Designing a minibinder for a Nostoc S1 domain protein

The target is an S1 RNA-binding domain-containing protein from Nostoc.

Target sequence: MALGEFDASWYSQRRIELNKQYGLRENFIERRTPYNHSASAKARLKTLKLGQLVDGTIHGIKSYGVFINIGGYYALLHITAISQQSVEHPQQIFQVGEWVRAIITGIDVEKGRVSLSTSDLEVEPGDMLKDPLRVYEKAEEMAARYHQKVVFKLESE

Starting binder sequence: SMEEDLFLDLFEEFDRYALAGDREKLRELFRNEMVVSIFNEIAKDATDPEILFKLALFYEVMRFFLNEQ

Predicted complex (target, then binder):
């Protein structure tokens, strides 16, 4: 099959073909309320700022990251944001129900998405692998450094 | 599950951009390591035809963008 530029007409037709191939109902897409889309959750998301330090509990652990309950909304700590060193699987560091402290690195209120980092809180690369409690102890100092870095970059455009 | 909810939310976003022909938004989506990681994880054990359908669409469209800079 020759690959040209992506074309919406091709996609529309391919969507129909695959729908039939998998034996799916016409217009099968179910509407769900994604997490963080309730009125109260969105109100909470609107108060958040980049560089903000938050506490939460590990809600779920996956190969690509951990879902964290912050009390009113959920956030994702992606595996590449856990430590400045490579992490093979988040379960090496975290257990469900464990307390965690992280910094907000991304907010999208419309889509209900909040991204976190603990790697930006490390004093030395790999501290999250070695001694997470030390990372949390130093978190206020490191969050202040992160805030200066992010604010300076935004102002210099 | 929250993983499944996130996967479905990301697919709806992808589907919207693909139907609109918004190549820039699709490019941004495919370069997002978190998005690709979630789809890859779902793909490991997917047997539900609805999930397989979504995965096929996502990966087939992604092929158009694999060699871009």
């Amino acid at each position: 099959m020759a690959l040209g530029e992506f074309d919406a007409s091709w996609y529309s037709q391919r969507r129909i073909e695959l729908n039939k191939q998998y034996g799916l109902r016409e217009n099968f897409i179910e509407r769900r309320t994604p997490y963080n889309h309730s009125a109260s959750a969105k109100a909470r998301l609107k108060t958040l700022k980049l560089g903000q330090l938050v506490d939460g509990t590990i809600h779920g652990i996956k190969s690509y990251g951990v879902f964290i309950n912050i009390g009113g909304y959920y956030a994702l700590l992606h595996i590449t944001a856990i430590s400045q060193q490579s992490v093979e699987h988040p379960q090496q560091i975290f257990q469900v129900g464990e307390w965690v402290r992280a910094i907000i690195t991304g907010i999208d209120v419309e889509k209900g998405r909040v991204s976190l980092s603990t790697s930006d809180l490390e004093v030395e690369p790999g501290d999250m692998l070695k001694d997470p409690l030390r990372v949390y102890e130093k978190a206020e100092e490191m969050a202040a450094r992160y805030h200066q870095k992010v604010v300076f970059k935004l102002e210099s455009e | 599950s929250m993983e499944e909810d996130l996967f479905l939310d990301l697919f709806e976003e992808f589907d919207r951009y693909a139907l609109a022909g918004d190549r820039e938004k699709l490019r941004e989506l495919f370069r997002n390591e978190m998005v690709v990681s979630i789809f890859n994880e779902i793909a490991k054990d997917a047997t539900d035809p609805e999930i397989l359908f979504k995965l096929a669409l996502f990966y087939e469209v992604m092929r158009f963008f694999l060699n871009e800079q």

All structures and effects described here are computed predictions that have not been verified by measurement.

What does Leu19Phe do to the starting binder?

Prediction: Predicted binding is essentially unchanged. Leucine in helix 1 already rests against target Tyr11 and Arg15, and phenylalanine also reaches target Ser12 without evident benefit. The starting binder remains the parent sequence, the best so far, on which each step builds.

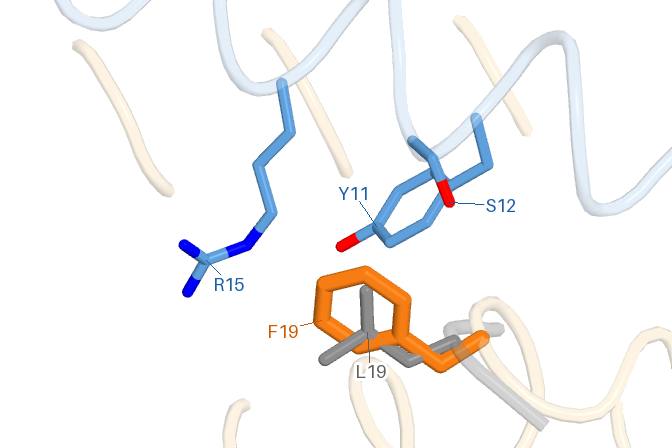
Leu19Phe, with the old side chain gray, the new one orange, and target Tyr11, Ser12 and Arg15 blue. These views use one predicted model apiece and draw its polar contacts as dashes; the text counts only contacts that most of the models share.

How do Tyr17Gln, Arg23Leu and Glu60Tyr fare together?

Prediction: They are expected to hurt. Gln17 gives up only a marginal contact, but Leu23 loses a salt bridge to target Glu5 and a hydrogen bond to the target's Phe6 backbone. Tyr60 trades a salt bridge with target Arg14 for a hydrogen bond and packing. These lost polar contacts may explain the decline.

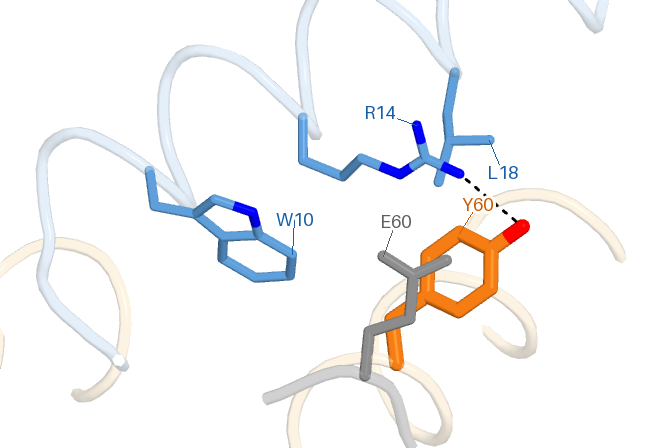
Glu60Tyr beside target Trp10, Arg14 and Leu18.

What about Glu3Arg, Arg23Glu and Glu60Tyr?

Prediction: Predicted binding is far weaker, and the binder cannot be placed reliably. The original residues pair with target Lys62, Glu5 and Arg14, respectively, so the two charge reversals plausibly turn attraction into repulsion.

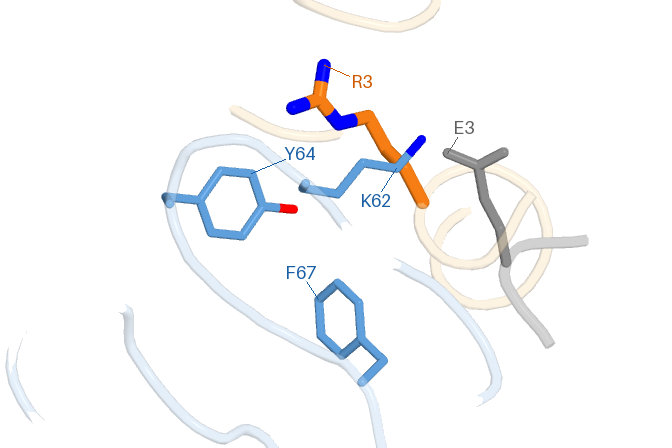
Glu3Arg with target Lys62, Tyr64 and Phe67.

What follows from Leu10Phe, Glu12Asp and Leu52Asn?

Prediction: This step roughly matches the parent sequence in silico and is not kept. Phe10 leans on target Arg113, which leucine only grazes, Asp12 loses a faint contact, and Asn52 still meets target Tyr22.

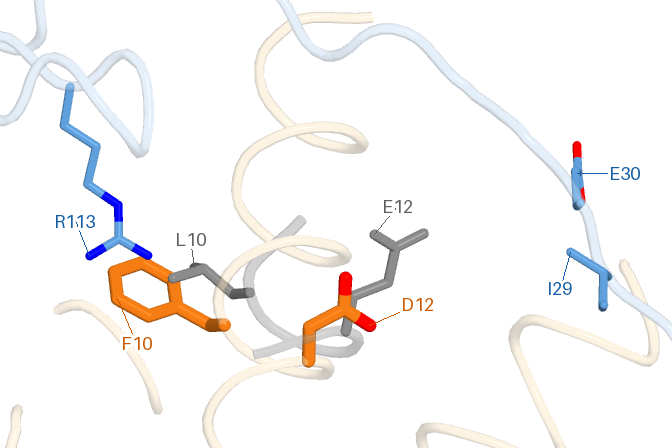
Glu12Asp and Leu10Phe near target Ile29, Glu30 and Arg113.

How does the binder respond to Leu6Asn, Asp15Asn and Phe64His?

Prediction: Predicted binding is greatly reduced, with no dependable bound arrangement. In the parent sequence, Leu6 touches target Tyr35 and Phe67, Asp15 pairs with target Arg15, and Phe64 covers target Leu3 through Phe6, plus Trp10. Losing nonpolar surface, charge or both could be responsible.

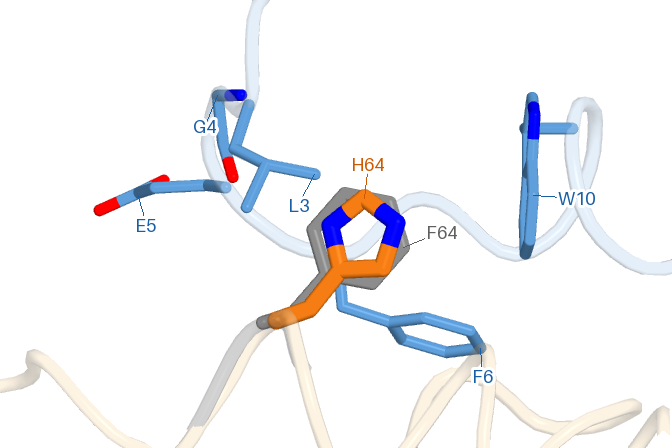
Phe64His, overlaid on the earlier design's pose, with target Leu3, Phe6 and Trp10.

What happens with Met2Phe and Lys54Asn?

Prediction: Little change in binding is expected, so the parent sequence stays. Phe2 keeps methionine's contacts with target Tyr35, Phe67 and Tyr74 but loses His59, while the shorter Asn54 only brushes target Phe28.

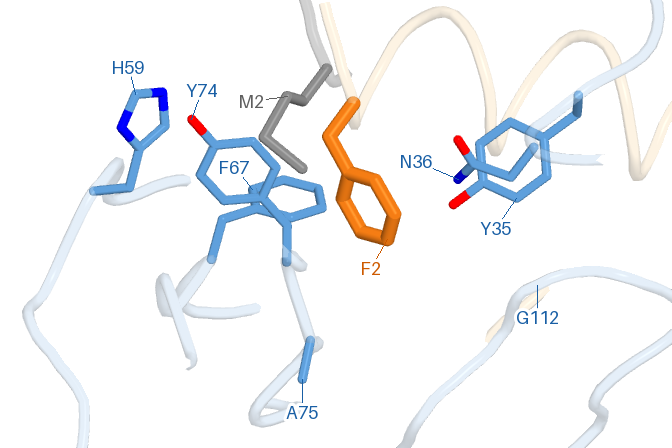
Met2Phe among target Tyr35, His59, Phe67 and Tyr74.

What is the effect of Leu6Tyr, Arg23Gln and Ile38Asn?

Prediction: Predicted binding is about the same, and none is retained. Tyr6 exchanges target Tyr35 for Leu76, and Asn38 hydrogen-bonds to target Tyr64. Gln23 loses the salt bridge but preserves the bond to the target's Phe6 backbone, suggesting that this bond may matter more than the positive charge.

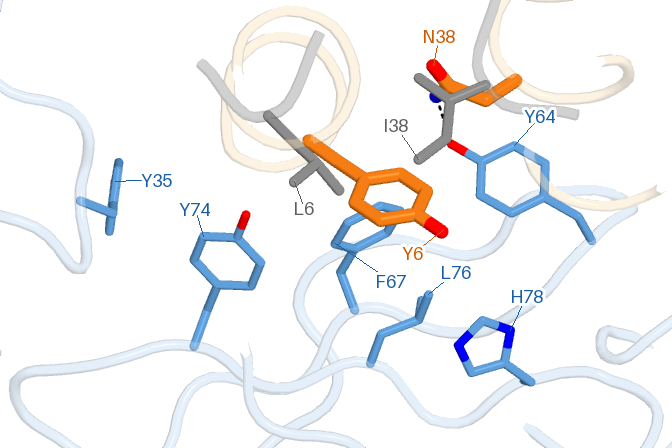
Leu6Tyr and Ile38Asn with target Tyr35, Tyr64, Phe67 and Leu76.

How do Met2Pro, Leu6Phe and Glu41Asp compare with the parent sequence?

Prediction: Predicted binding is stronger, and all three are carried forward. Pro2 sits at the start of helix 1, where proline is easily accommodated, against target His59, Phe67 and Tyr74. Binder Phe6 lies against target Phe67 and Leu76 instead of Tyr35 and Phe67. Asp41 gives up a hydrogen bond to target Ser63 and takes over from binder Glu3 in pairing with target Lys62. No single substitution can be credited.

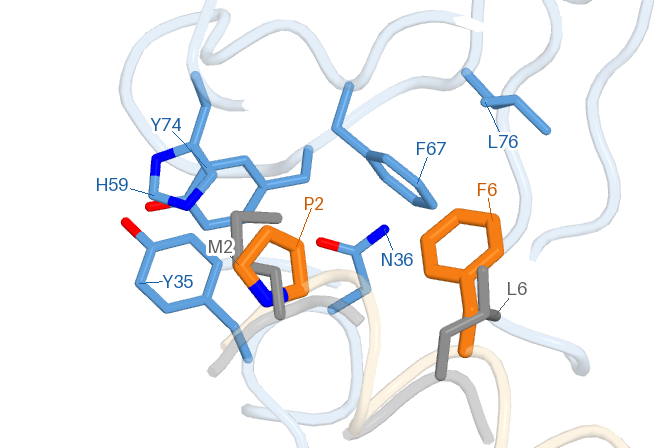
Met2Pro and Leu6Phe with target His59, Phe67, Tyr74 and Leu76.

What do Leu10Lys, Leu26Trp and Lys54Gln do?

Prediction: The variant underperforms in silico. Lys10 loses leucine's contact with target Arg113, possibly through repulsion between positive charges. Trp26 still touches target Phe6, but nearby binder Arg23 loses its salt bridge. Gln54 makes no lasting contact.

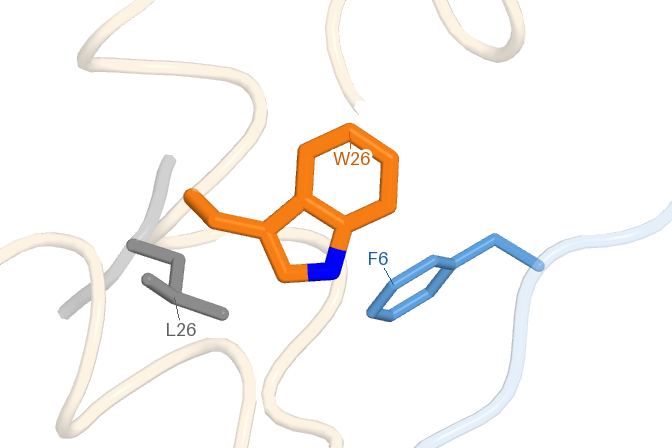
Leu26Trp beside target Phe6.

And the pair Phe14Ile and Glu60Trp?

Prediction: This step is predicted to weaken binding. Ile14 no longer reaches target Tyr11. Trp60 spreads over target Phe6, Trp10, Tyr11 and Arg14 but cannot form glutamate's salt bridge. The added packing apparently fails to offset the losses.

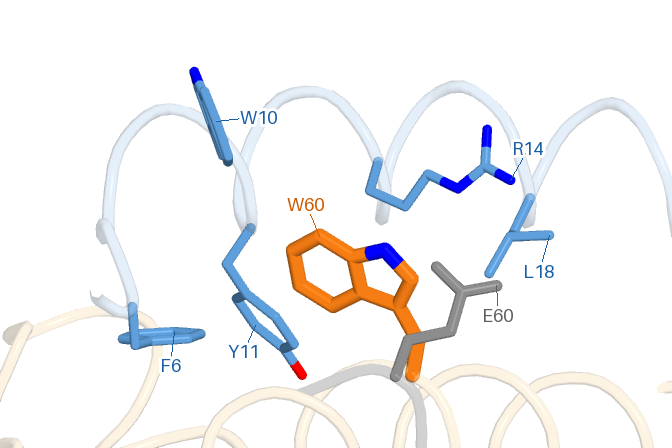
Glu60Trp with target Phe6, Trp10, Tyr11 and Arg14.

What comes of Ala18Val, Leu57Gln and Phe65Ile?

Prediction: Predicted binding is much weaker. Val18 and Ile65 both touch target Phe6. Leu57 in helix 4 nestles among target Tyr11, Arg14, Arg15 and Leu18, whereas glutamine packs less widely and hydrogen-bonds to Tyr11 and Arg15. Those bonds may not repay the cost of burying a polar group, though this substitution is not tested alone.

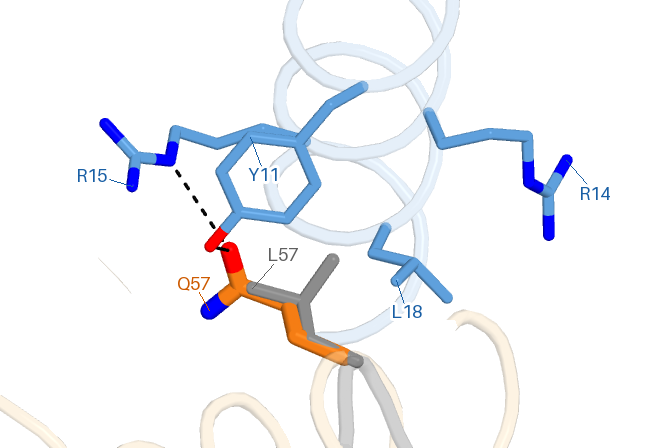
Leu57Gln among target Tyr11, Arg14, Arg15 and Leu18.

What does Phe53Glu do on its own?

Prediction: It outperforms the parent sequence in silico and is adopted. Glutamate loses the ring's contact with target Arg15 but keeps Leu18, Asn19, Tyr22 and Leu24, adding a hydrogen bond to the Asn19 backbone. That bond, and a negative charge near target Arg15, may account for the gain.

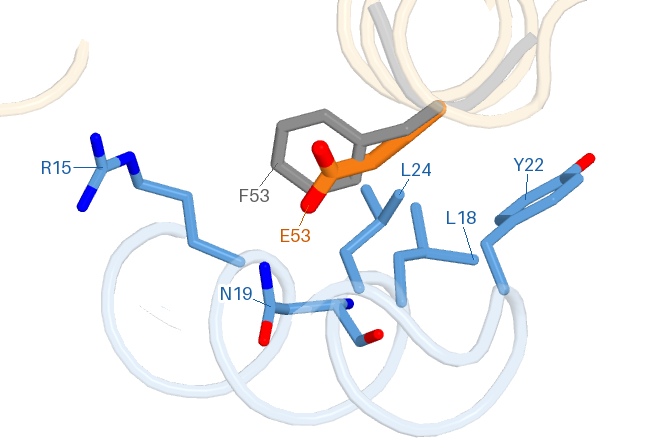
Phe53Glu with target Arg15, Leu18, Asn19, Tyr22 and Leu24.

How do Glu12Tyr and Glu53Arg fare?

Prediction: Predicted binding is reduced. Tyr12 hydrogen-bonds to target Glu30 but sacrifices glutamate's salt bridge with target Arg31. Arg53 preserves the packing and forms hydrogen bonds, yet puts a positive charge beside target Arg15. Either change in charge could contribute.

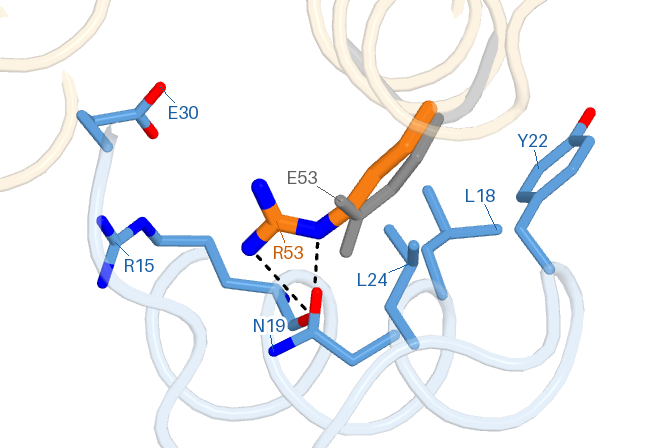
Glu53Arg near target Arg15, Leu18, Asn19 and Tyr22.

What about Glu50Leu alone?

Prediction: It is expected to hurt. Both side chains touch target Leu24, so the local contacts do not explain the result. Farther away, binder Leu8 and Asp9 lose contact with target Arg31.

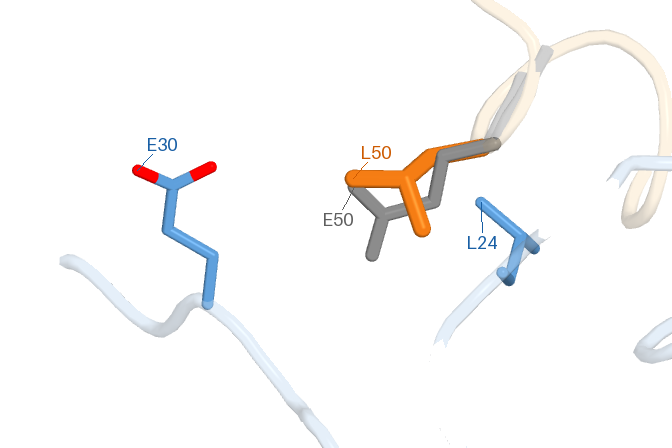
Glu50Leu with target Leu24 and Glu30.

What happens with Phe64Met?

Prediction: Predicted binding is practically unchanged, and phenylalanine stays. Methionine keeps target Phe6 and Trp10 while releasing Leu3, Gly4 and Glu5, which suggests that the aromatic partners matter most here.

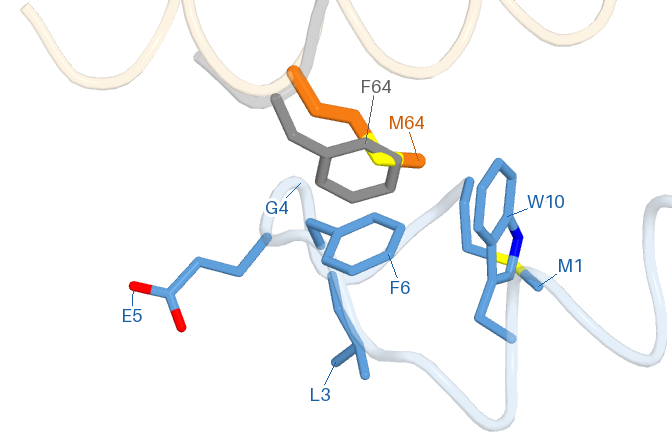
Phe64Met beside target Leu3, Gly4, Glu5, Phe6 and Trp10.

How does the binder respond to Leu10Asp and Ser37Asp?

Prediction: Predicted binding is improved, and both join the parent sequence. Where leucine simply rests on target Arg113, Asp10 forms salt bridges with target Lys111 and Arg113. Asp37 in helix 3 stays against target Tyr64 and adds a hydrogen bond to target His78. Together, these gains apparently outweigh lost contacts with target Arg31.

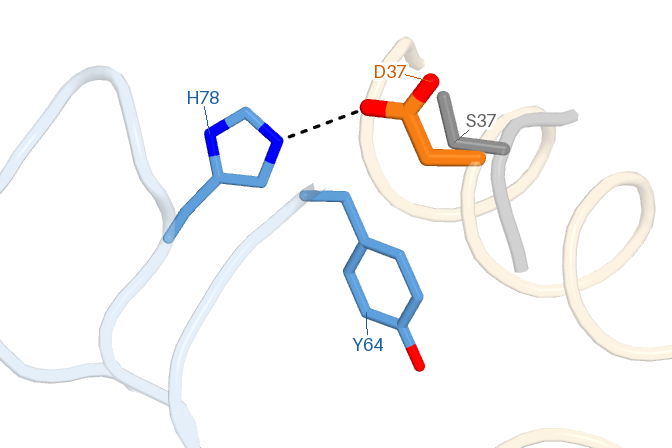
Ser37Asp with target Tyr64 and His78.

What follows from Leu57Ala, Glu60Tyr and Phe64Tyr?

Prediction: They are predicted to weaken binding sharply. Ala57 hardly reaches the target helix that leucine covers. Tyr60 touches target Trp10 and Arg14 without the salt bridge, and Tyr64 retains target Leu3 and Trp10 but loses Gly4 through Phe6. Each may loosen helix 4's hold.

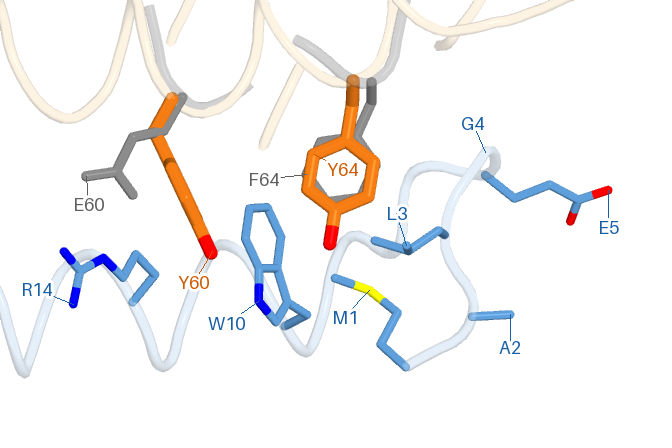
Phe64Tyr and Glu60Tyr near target Leu3, Trp10 and Arg14.

Which design comes out best overall?

The design combining Met2Pro, Leu6Phe, Leu10Asp, Ser37Asp, Glu41Asp and Phe53Glu far outperforms the starting binder in silico, and its interface is modelled with confidence.

Final sequence: SPEEDFFLDDFEEFDRYALAGDREKLRELFRNEMVVDIFNDIAKDATDPEILEKLALFYEVMRFFLNEQ

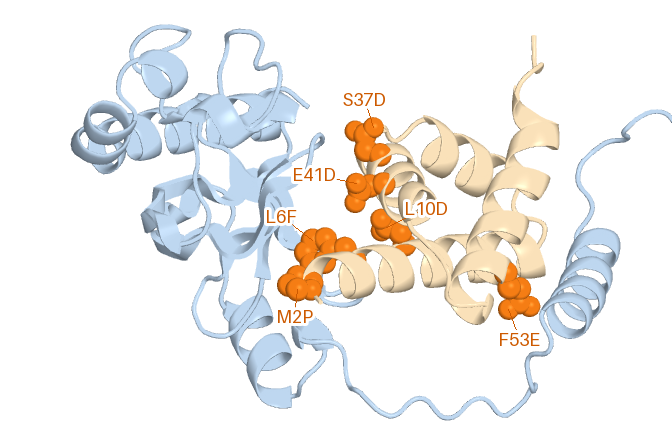
The final complex, with the target pale blue, the binder pale orange and the substituted side chains as orange spheres.

What does this target want from a binder?

The predictions favor nonpolar packing against target Phe6, Trp10, Tyr11 and Leu18, supplied by binder Phe14, Leu57, Val61, Phe64 and Phe65, with methionine tolerated at 64. Binder Pro2 and Phe6 cover a second patch around target Phe67, Tyr74 and Leu76.

Around these patches, they favor acidic side chains: binder Asp10 facing target Lys111 and Arg113, and binder Asp15, Asp37, Asp41 and Glu60 facing target Arg15, His78, Lys62 and Arg14, respectively. Binder Glu53, beside target Asn19, is the only gain shown in isolation. Binder position 23 appears to prefer a hydrogen-bond donor, arginine or glutamine.

The predictions argue against leucine at binder position 50. Less certainly, because these substitutions come in groups, they also disfavor positive charge at 3, 10 or 53, negative charge at 23, a small or polar residue at 57, and an aromatic ring in place of Glu60.